# Mutating a nanobody against a SnoaL-like protein

The target was a SnoaL-like protein from Nonomuraea, possibly a single domain of it: MTTRDLFDRQLAAIAGQDLEALLAQYHDDATVVRFDRVARGPAEIRELFTAYLSAKPQVDEIVSLQVTDDVIFYNAVMTIGGNRVTTYGTLVVRDGRVWRQTAAALPVT

The starting binder was a nanobody of 118 residues: QVQLVEYGGGSVQAGGYLRLSCVASGSTSNIYQMGWYRQAPGKERELVASIISDGSTKYADSVKGRFTISRDNAKNTVYLQMNSLKPEDTAVYYCAAVKYYNLFDFYWGQGTQVTVSS

Modelled complex:
């Protein structure tokens, strides 16, 4: 599985509202960082993505995508909880799973 | 980190009015948007009205001209004035908030019941 394949699996899991498929992509030691929230380890990451999927996120457009051997950096326009948002995120991959992730979501202007 | 508490729900006859309030507490800096959503039995939660940091408002078509959202910044409170109520407005009304840079995560109140009898 390539680093690009992992990104495509993230998109598919979101589109399918598939919590377990999404969680399977995360390292046991993963940390997800957002401006107002930090999730460390499987239990907190499950809680974070359970809440995220309840807002019915939809990826409307991948505006920019840069992929290295172990880093994904993206910009996407999404609809989350009825709001159109621009998102930026970084995923750092270790052992074929997300080890570190940052993300921000701002209003589309 | 943000707690939202709704007040003002209740039962009213069709054509009546109610005023809901929602008080935000906790880490309330950088709130970008506050608003009201509602959920009727067997239906999905839907936006009713929202107000963003610059004062701009947004309304569902079904409530335009009847409902008004407003905010008291000094009290971290948002209001929903509900006029000309109809039985189809019957729902649990939820207060919601999102912060700048993290529009992934909605904060929700516990909800307040509004019941409109014909």
């Amino acid at each position: 599985m390539t680093t690009r394949d992992l990104f495509d699996r993230q998109l598919a899991a979101i589109a399918g509202q598939d919590l377990e498929a999404l969680l399977a992509q995360y390292h046991d030691d993963a940390t997800v960082v957002r401006f107002d929230r930090v999730a460390r380890g499987p239990a907190e990451i499950r809680e974070l993505f359970t809440a995220y999927l309840s807002a019915k996120p939809q990826v409307d457009e991948i505006v920019s995508l840069q992929v290295t051997d172990d880093v994904i950096f993206y910009n996407a326009v999404m609809t989350i909880g009825g709001n159109r948002v621009t998102t930026y995120g970084t995923l750092v991959v270790r052992d074929g799973r997300v080890w570190r992730q940052t993300a921000a979501a701002l209003p589309v202007t | 980190q943000v707690q939202l508490v709704e007040y003002g729900g209740g039962s009213v006859q069709a054509g009546g009015y109610l005023r809901l309030s929602c008080v935000a507490s906790g880490s309330t800096s950088n709130i970008y948007q506050m608003g009201w959503y509602r959920q009727a039995p067997g239906k999905e939660r839907e936006l009713v009205a929202s107000i963003i940091s610059d004062g701009s408002t947004k309304y569902a078509d079904s409530v335009k001209g009847r409902f008004t959202i407003s905010r008291d910044n000094a009290k971290n409170t948002v209001y929903l004035q509900m006029n000309s109520l109809k039985p189809e407005d019957t729902a649990v009304y939820y207060c919601a908030a999102v912060k700048y840079y993290n529009l992934f995560d909605f904060y929700w109140g516990q909800g307040t019941q509004v019941t409109v009898s014909s």

Residues are numbered sequentially along each chain, without an antibody numbering scheme. All the structures and outcomes here are model predictions, and none has been checked by experiment.

In the starting complex, the nanobody's CDR3 loop lay along the target strand running from Ala103 to Pro107, making backbone hydrogen bonds with target Ala105. On one side the target offered a charged stretch, Arg34, Phe35, Asp36 and Arg37. It also presented a largely nonpolar surface that included Tyr52, Ile80 and Val85, with a loop at Gly81 nearby. Each variant was made from the running best, initially the starting design, and compared with it.

1. D105S/F106W changed neighboring CDR3 residues. Binder Asp105 had formed salt bridges with target Arg34 and Arg37, while binder Phe106 rested on target Gly81. The variant was a far poorer predicted binder, and the model could not place it reliably. Lost charge pairing or crowding by the larger tryptophan could have been responsible.

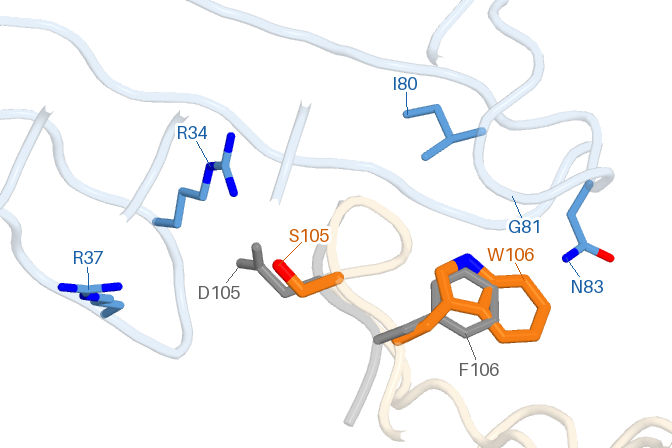
D105S/F106W near target Arg34, Arg37 and Gly81, with old side chains in gray, new ones in orange and target residues in blue. These views use one predicted model apiece and draw its polar contacts as dashes; the text follows the consensus of the predictions, so the two can differ.

2. In Y101G/F106L, binder Tyr101 had packed against target Phe35 and Leu106 and bonded through its backbone to target Ala105, and binder Phe106 had met target Gly81. The pair was predicted to diminish binding sharply, leaving no dependable pose. Glycine has no side chain to pack and makes a backbone more flexible, which may have loosened the strand pairing, though the leucine could also have contributed.

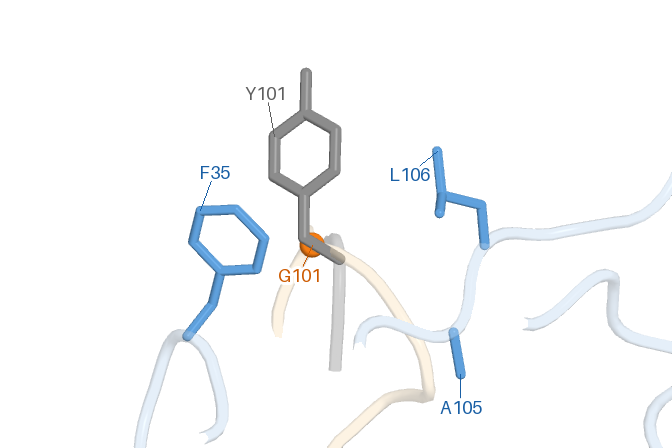
Y101G, laid onto the earlier design's pose, with target Phe35, Ala105 and Leu106.

3. L103A/Y107M replaced binder Leu103, which lay against target Val85, Ala105, Leu106 and Pro107 and shared in the backbone pairing, and binder Tyr107, which hydrogen bonded to target Asp36. It ranked far worse, and its position on the target was uncertain. Alanine probably covered too little of that nonpolar patch, but this variant alone could not separate the two mutations.

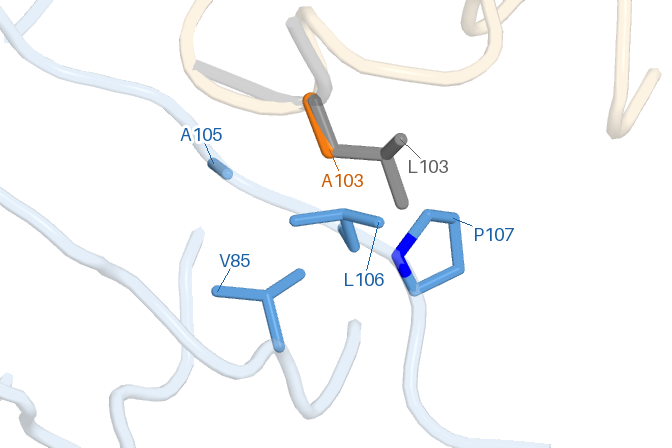
L103A beside target Val85, Ala105, Leu106 and Pro107.

4. F106P/Y107F altered the binder ring on target Gly81 and removed the hydroxyl from binder Tyr107, the partner of target Asp36. By the model, this variant was much less likely to bind, and no trustworthy complex emerged. Proline restricts the backbone and lacks an amide hydrogen, so it may have distorted the end of CDR3.

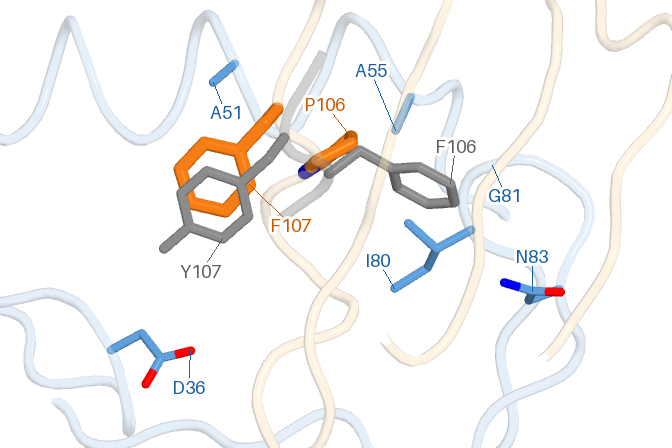
F106P/Y107F with target Asp36, Ile80 and Gly81.

5. N102K put a lysine in place of binder Asn102, which sat against target Arg34 and Asp36 while its backbone paired with target Ala105. Predicted binding was far worse, with no settled pose. Although Asp36 might seem a good partner for lysine, a long positive side chain may have fitted badly so close to target Arg34 and the binder's own Lys99.

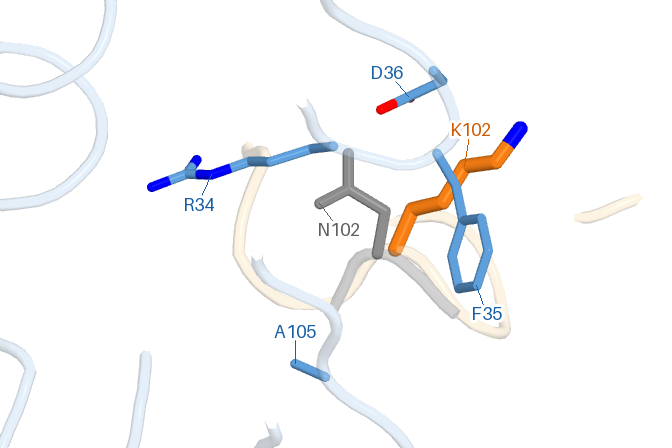
N102K among target Arg34, Phe35, Asp36 and Ala105.

6. D105Y swapped the binder aspartate that paired with target Arg34 and Arg37 for an aromatic residue. The variant ranked about level with the running best and was not kept. Tyrosine gave up the salt bridges and leaned on Ala51 in a target helix. The new packing may have roughly repaid the lost charge pairing.

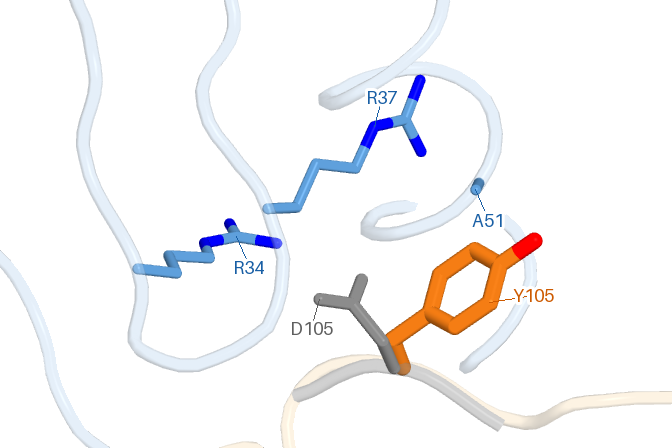
D105Y with target Arg34, Arg37 and Ala51.

7. F104V shrank binder Phe104, whose ring nestled among target Arg34, Tyr52, Ile80, Thr87, Ala103, Ala104 and Ala105. This was a poorer predicted binder, and the model was unsure where it sat. Valine probably surrendered much of the ring's packing without supplying any other kind of interaction.

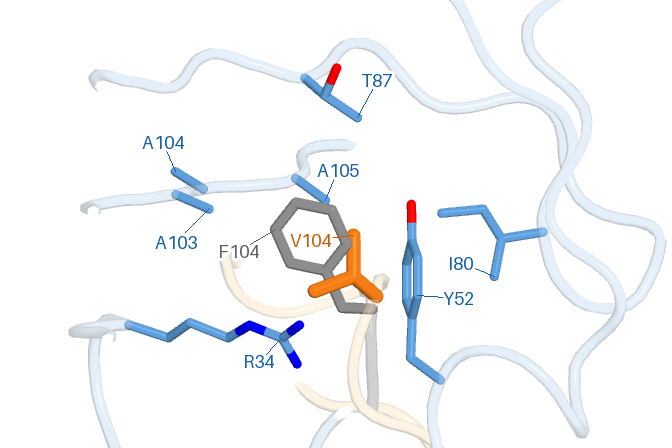
F104V surrounded by target Arg34, Tyr52, Ile80, Thr87 and Ala103 to Ala105.

8. N102I/F104D made binder Asn102, beside target Arg34 and Asp36, nonpolar and put a charge at binder Phe104, in the pocket by target Tyr52 and Ile80. It was predicted to bind worse. Binder Ile102 touched target Phe35 and Asp36 but lost the backbone bond to target Ala105. Binder Asp104 touched Ala105 and formed a salt bridge and a backbone hydrogen bond with target Arg34. Elsewhere, binder Tyr37, Glu44 and Phe106 gained packing on target Gly81, Lys56 and Ala55, respectively, while binder Tyr32 left target Pro107. Weaker strand pairing may have outweighed the gains, though either mutation could have carried the cost.

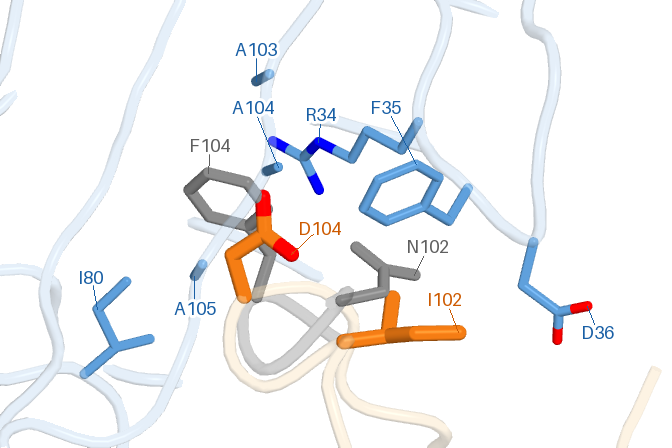
N102I/F104D with target Arg34, Phe35, Asp36 and Ala105.

9. Y107M, now on its own, removed the binder tyrosine that hydrogen bonded to target Asp36. Predicted binding was essentially unchanged, so the running best stayed. Methionine found no lasting partner, and the neighbors adjusted: binder Leu103 traded target Leu106 for Asn83, and binder Tyr37 and Phe106 settled against target Gly81 and Ala55. The hydrogen bond appeared dispensable, which pointed to L103A as the main problem in variant 3.

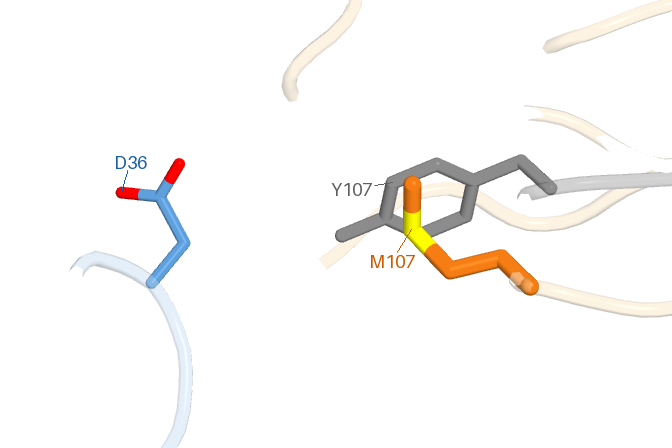
Y107M beside target Asp36.

10. N102W/D105F placed aromatic rings at binder Asn102, which had touched target Arg34 and Asp36, and binder Asp105, the partner of target Arg34 and Arg37. The variant ranked far worse and could not be positioned with confidence. Since tyrosine had been tolerated at 105, the likelier cause was tryptophan crowding the paired backbones at 102.

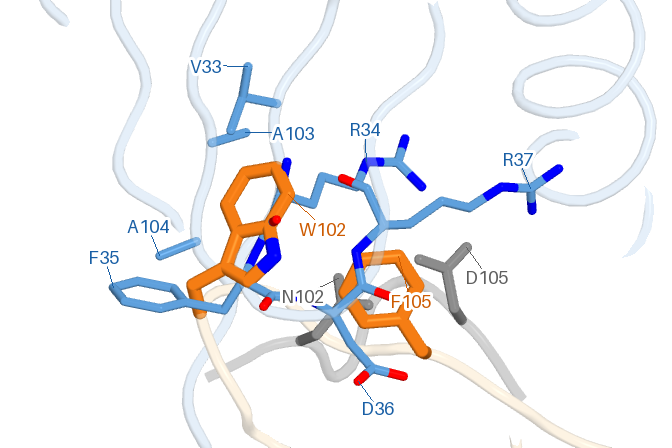
N102W/D105F, laid onto the earlier design's pose, near target Arg34, Phe35, Asp36 and Arg37.

11. L103I/F104Y made conservative changes to binder Leu103, on the patch around target Val85 and Pro107, and binder Phe104, in the pocket by target Tyr52. Together they were predicted to diminish binding, and the pose became unreliable. Isoleucine branches closer to the backbone and tyrosine lengthens the ring with a hydroxyl, so either might have upset a close fit.

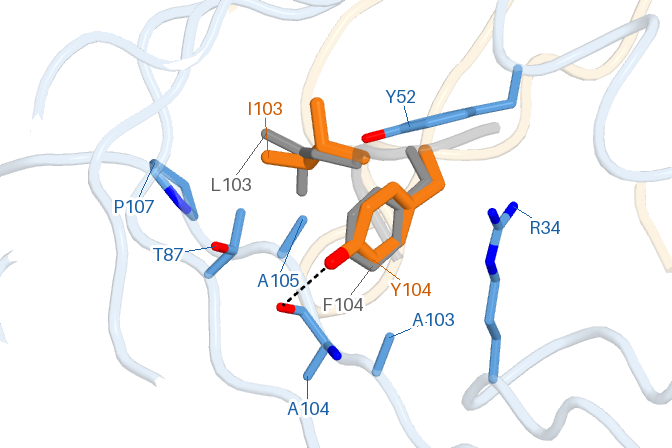
L103I/F104Y with target Arg34, Tyr52, Thr87, Ala105 and Pro107.

12. F104I/F106I replaced the binder rings that lay in the target's Tyr52 pocket and on its Gly81. The model judged the variant less likely to bind. Binder Ile104 still reached target Arg34, Tyr52, Ile80, Ala103 and Ala105, but no longer Thr87 or Ala104, and binder Ile106 only grazed target Ala55 and Gly81. Thinner packing at either position, with no new polar bond, plausibly explained the decline.

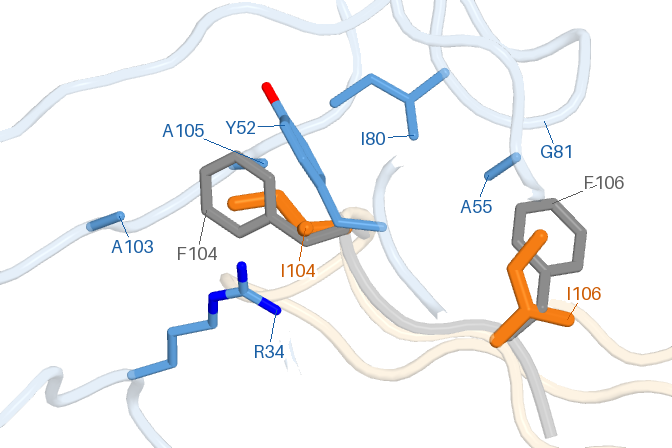
F104I/F106I with target Arg34, Tyr52, Ala55, Ile80 and Gly81.

13. Y32M moved to CDR1, where binder Tyr32 lay against target Pro107. It was a much poorer predicted binder, without a well-defined pose. Aromatic rings stack well on proline, and flexible methionine may not have reproduced that fit. The tyrosine may also have supported CDR3, since this contact alone hardly explained so large a drop.

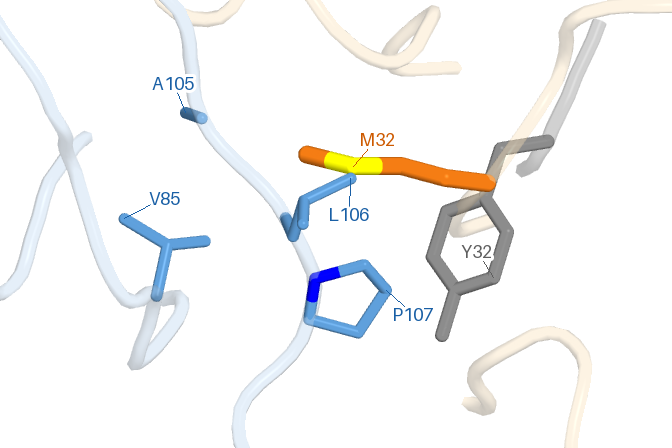
Y32M near target Val85, Ala105, Leu106 and Pro107.

14. S53R/Y101L combined a mutation at binder Ser53 in CDR2, which had no stable target contact, with one at binder Tyr101, which packed against target Phe35 and Leu106. The pair was predicted to boost binding and became the running best. Binder Arg53 also stayed clear of the target, while Leu101 kept the tyrosine's packing partners and its backbone bond to target Ala105. Binder Phe106 gained contact with target Ala55 and Ile80. Leucine may have let CDR3 seat more snugly, but neither mutation was tried alone, so the credit remained shared.

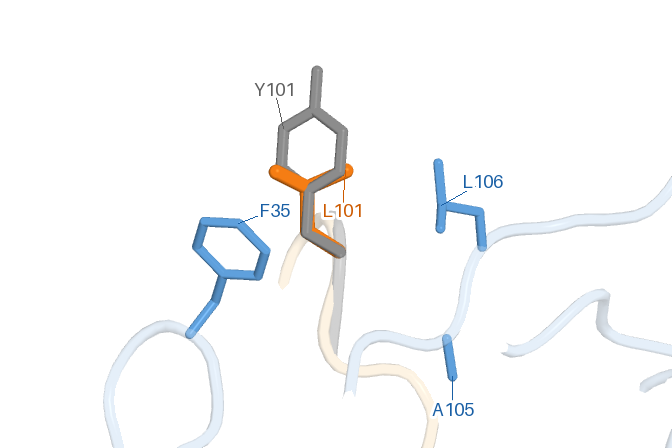
Y101L with target Phe35, Ala105 and Leu106.

15. D105S was applied alone to the new running best, in which binder Asp105 lay against target Arg34 and Arg37 and formed a salt bridge with Arg34. The variant was predicted to bind far worse, and no reliable arrangement was found. Serine has neither aspartate's charge nor tyrosine's packing surface, which could explain why it fared badly where tyrosine had been neutral. It may also have been enough to account for variant 1.

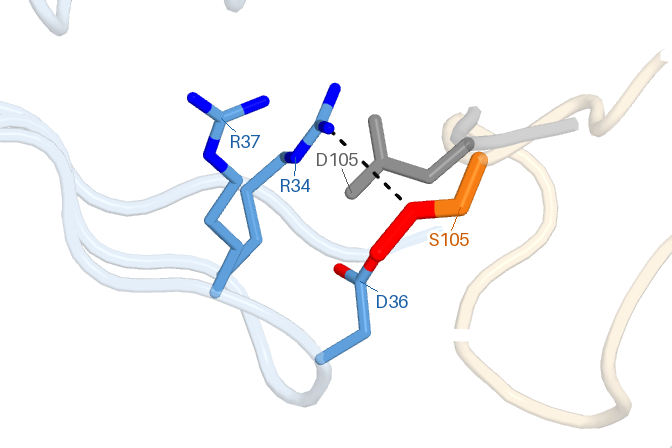
D105S beside target Arg34, Asp36 and Arg37.

16. F104D by itself placed a carboxylate where binder Phe104 had packed among target Arg34, Tyr52, Ile80, Thr87 and Ala103 to Ala105. It ranked better and was carried forward with S53R/Y101L as the running best. Binder Asp104 retained contact with target Arg34, Tyr52 and Ala105 and added a salt bridge to Arg34. Binder Trp108, in the framework, now packed against target Ala51 and Ser54 and hydrogen bonded to the Ala51 backbone.

The pocket's arginine apparently made a negative charge a good trade for the ring, a trade that valine and isoleucine could not offer. This cast suspicion on N102I in variant 8, although that variant also lacked S53R/Y101L.

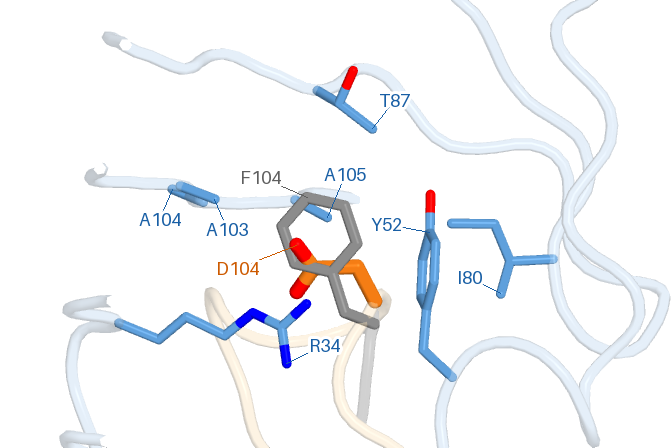
F104D with target Arg34, Tyr52, Ile80 and Ala105.

17. N30D added a negative charge at binder Asn30, a CDR1 residue with no persistent target contact. It made no appreciable difference to predicted binding and was not retained. The aspartate came close to the like charge of target Asp36, but any repulsion was presumably weak at the edge of the interface.

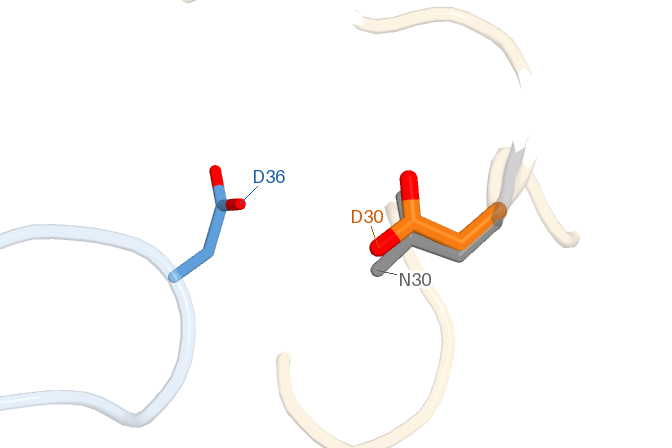
N30D near target Asp36.

18. N30H tried histidine in place of the same noncontacting binder asparagine. The variant ranked much the same as the running best, which stayed in place. Histidine did not engage the target either, suggesting that this position contributed little.

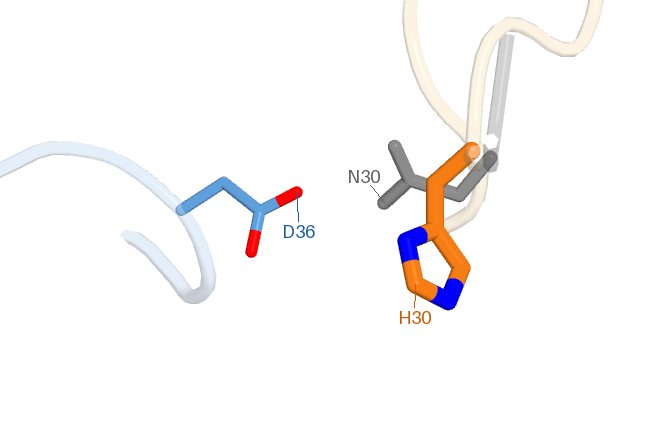
N30H near target Asp36.

19. N102G/F106V changed binder Asn102, by then hydrogen bonded to the backbones of target Phe35 and Ala105, and binder Phe106, which covered target Ala55, Ile80 and Gly81. The variant was far less likely to bind, by the model, and had no convincing pose. Glycine may have loosened the paired strand and valine may have left the nonpolar patch exposed, but their effects could not be separated.

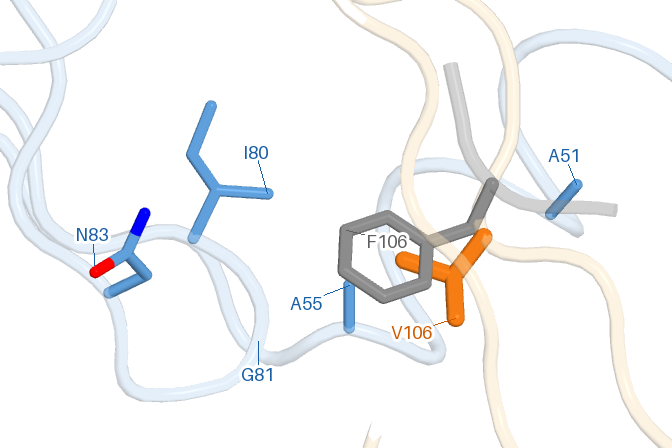
F106V with target Ala55, Ile80 and Gly81.

The overall best was variant 16, carrying S53R/Y101L/F104D. It ranked far better than the starting design, and its interface was predicted with confidence.

Its sequence was: QVQLVEYGGGSVQAGGYLRLSCVASGSTSNIYQMGWYRQAPGKERELVASIIRDGSTKYADSVKGRFTISRDNAKNTVYLQMNSLKPEDTAVYYCAAVKYLNLDDFYWGQGTQVTVSS

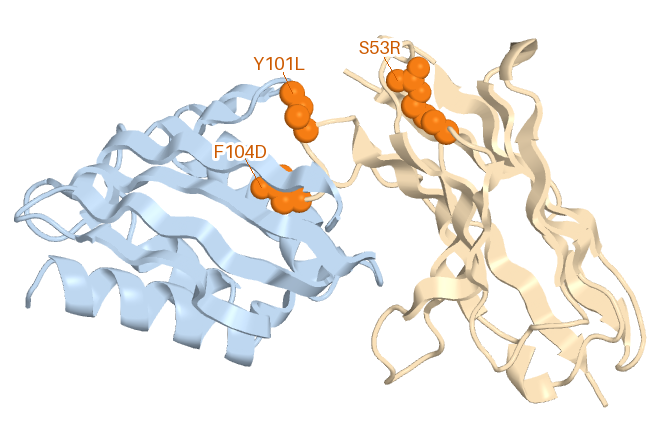
The final complex, with the target in pale blue, the binder in pale orange and side chains that differ from the start as orange spheres.

For this target, the predictions favored a CDR3 whose residues 101 to 103 paired through their backbone with target Ala105. Leucine suited binder position 101, against target Phe35 and Leu106, and position 103, against target Val85 and Pro107. A compact, polar asparagine suited 102, where every variant with a replacement ranked worse. Aromatic rings were favored at binder 32, on target Pro107, and apparently at 106, over target Ala55, Ile80 and Gly81, although 106 was never changed alone.

The predictions also favored negative charge facing the target's arginines, with binder Asp104 paired to Arg34 and binder Asp105 to Arg34 and Arg37. Phenylalanine was workable at 104 and tyrosine at 105. Around this core, the best model paired binder Lys99 with target Asp36 and binder Glu44 with target Lys56, and laid binder Trp108 against the helix at target Ala51, though none of these binder residues was mutated. Binder positions 30 and 107 tolerated change.

The mutations to avoid, by these predictions, were methionine at binder 32, lysine at 102, valine at 104 and serine at 105. Paired mutations also cautioned against glycine or alanine within the 101 to 103 strand, tryptophan or isoleucine at 102, and proline or smaller aliphatic side chains at 106.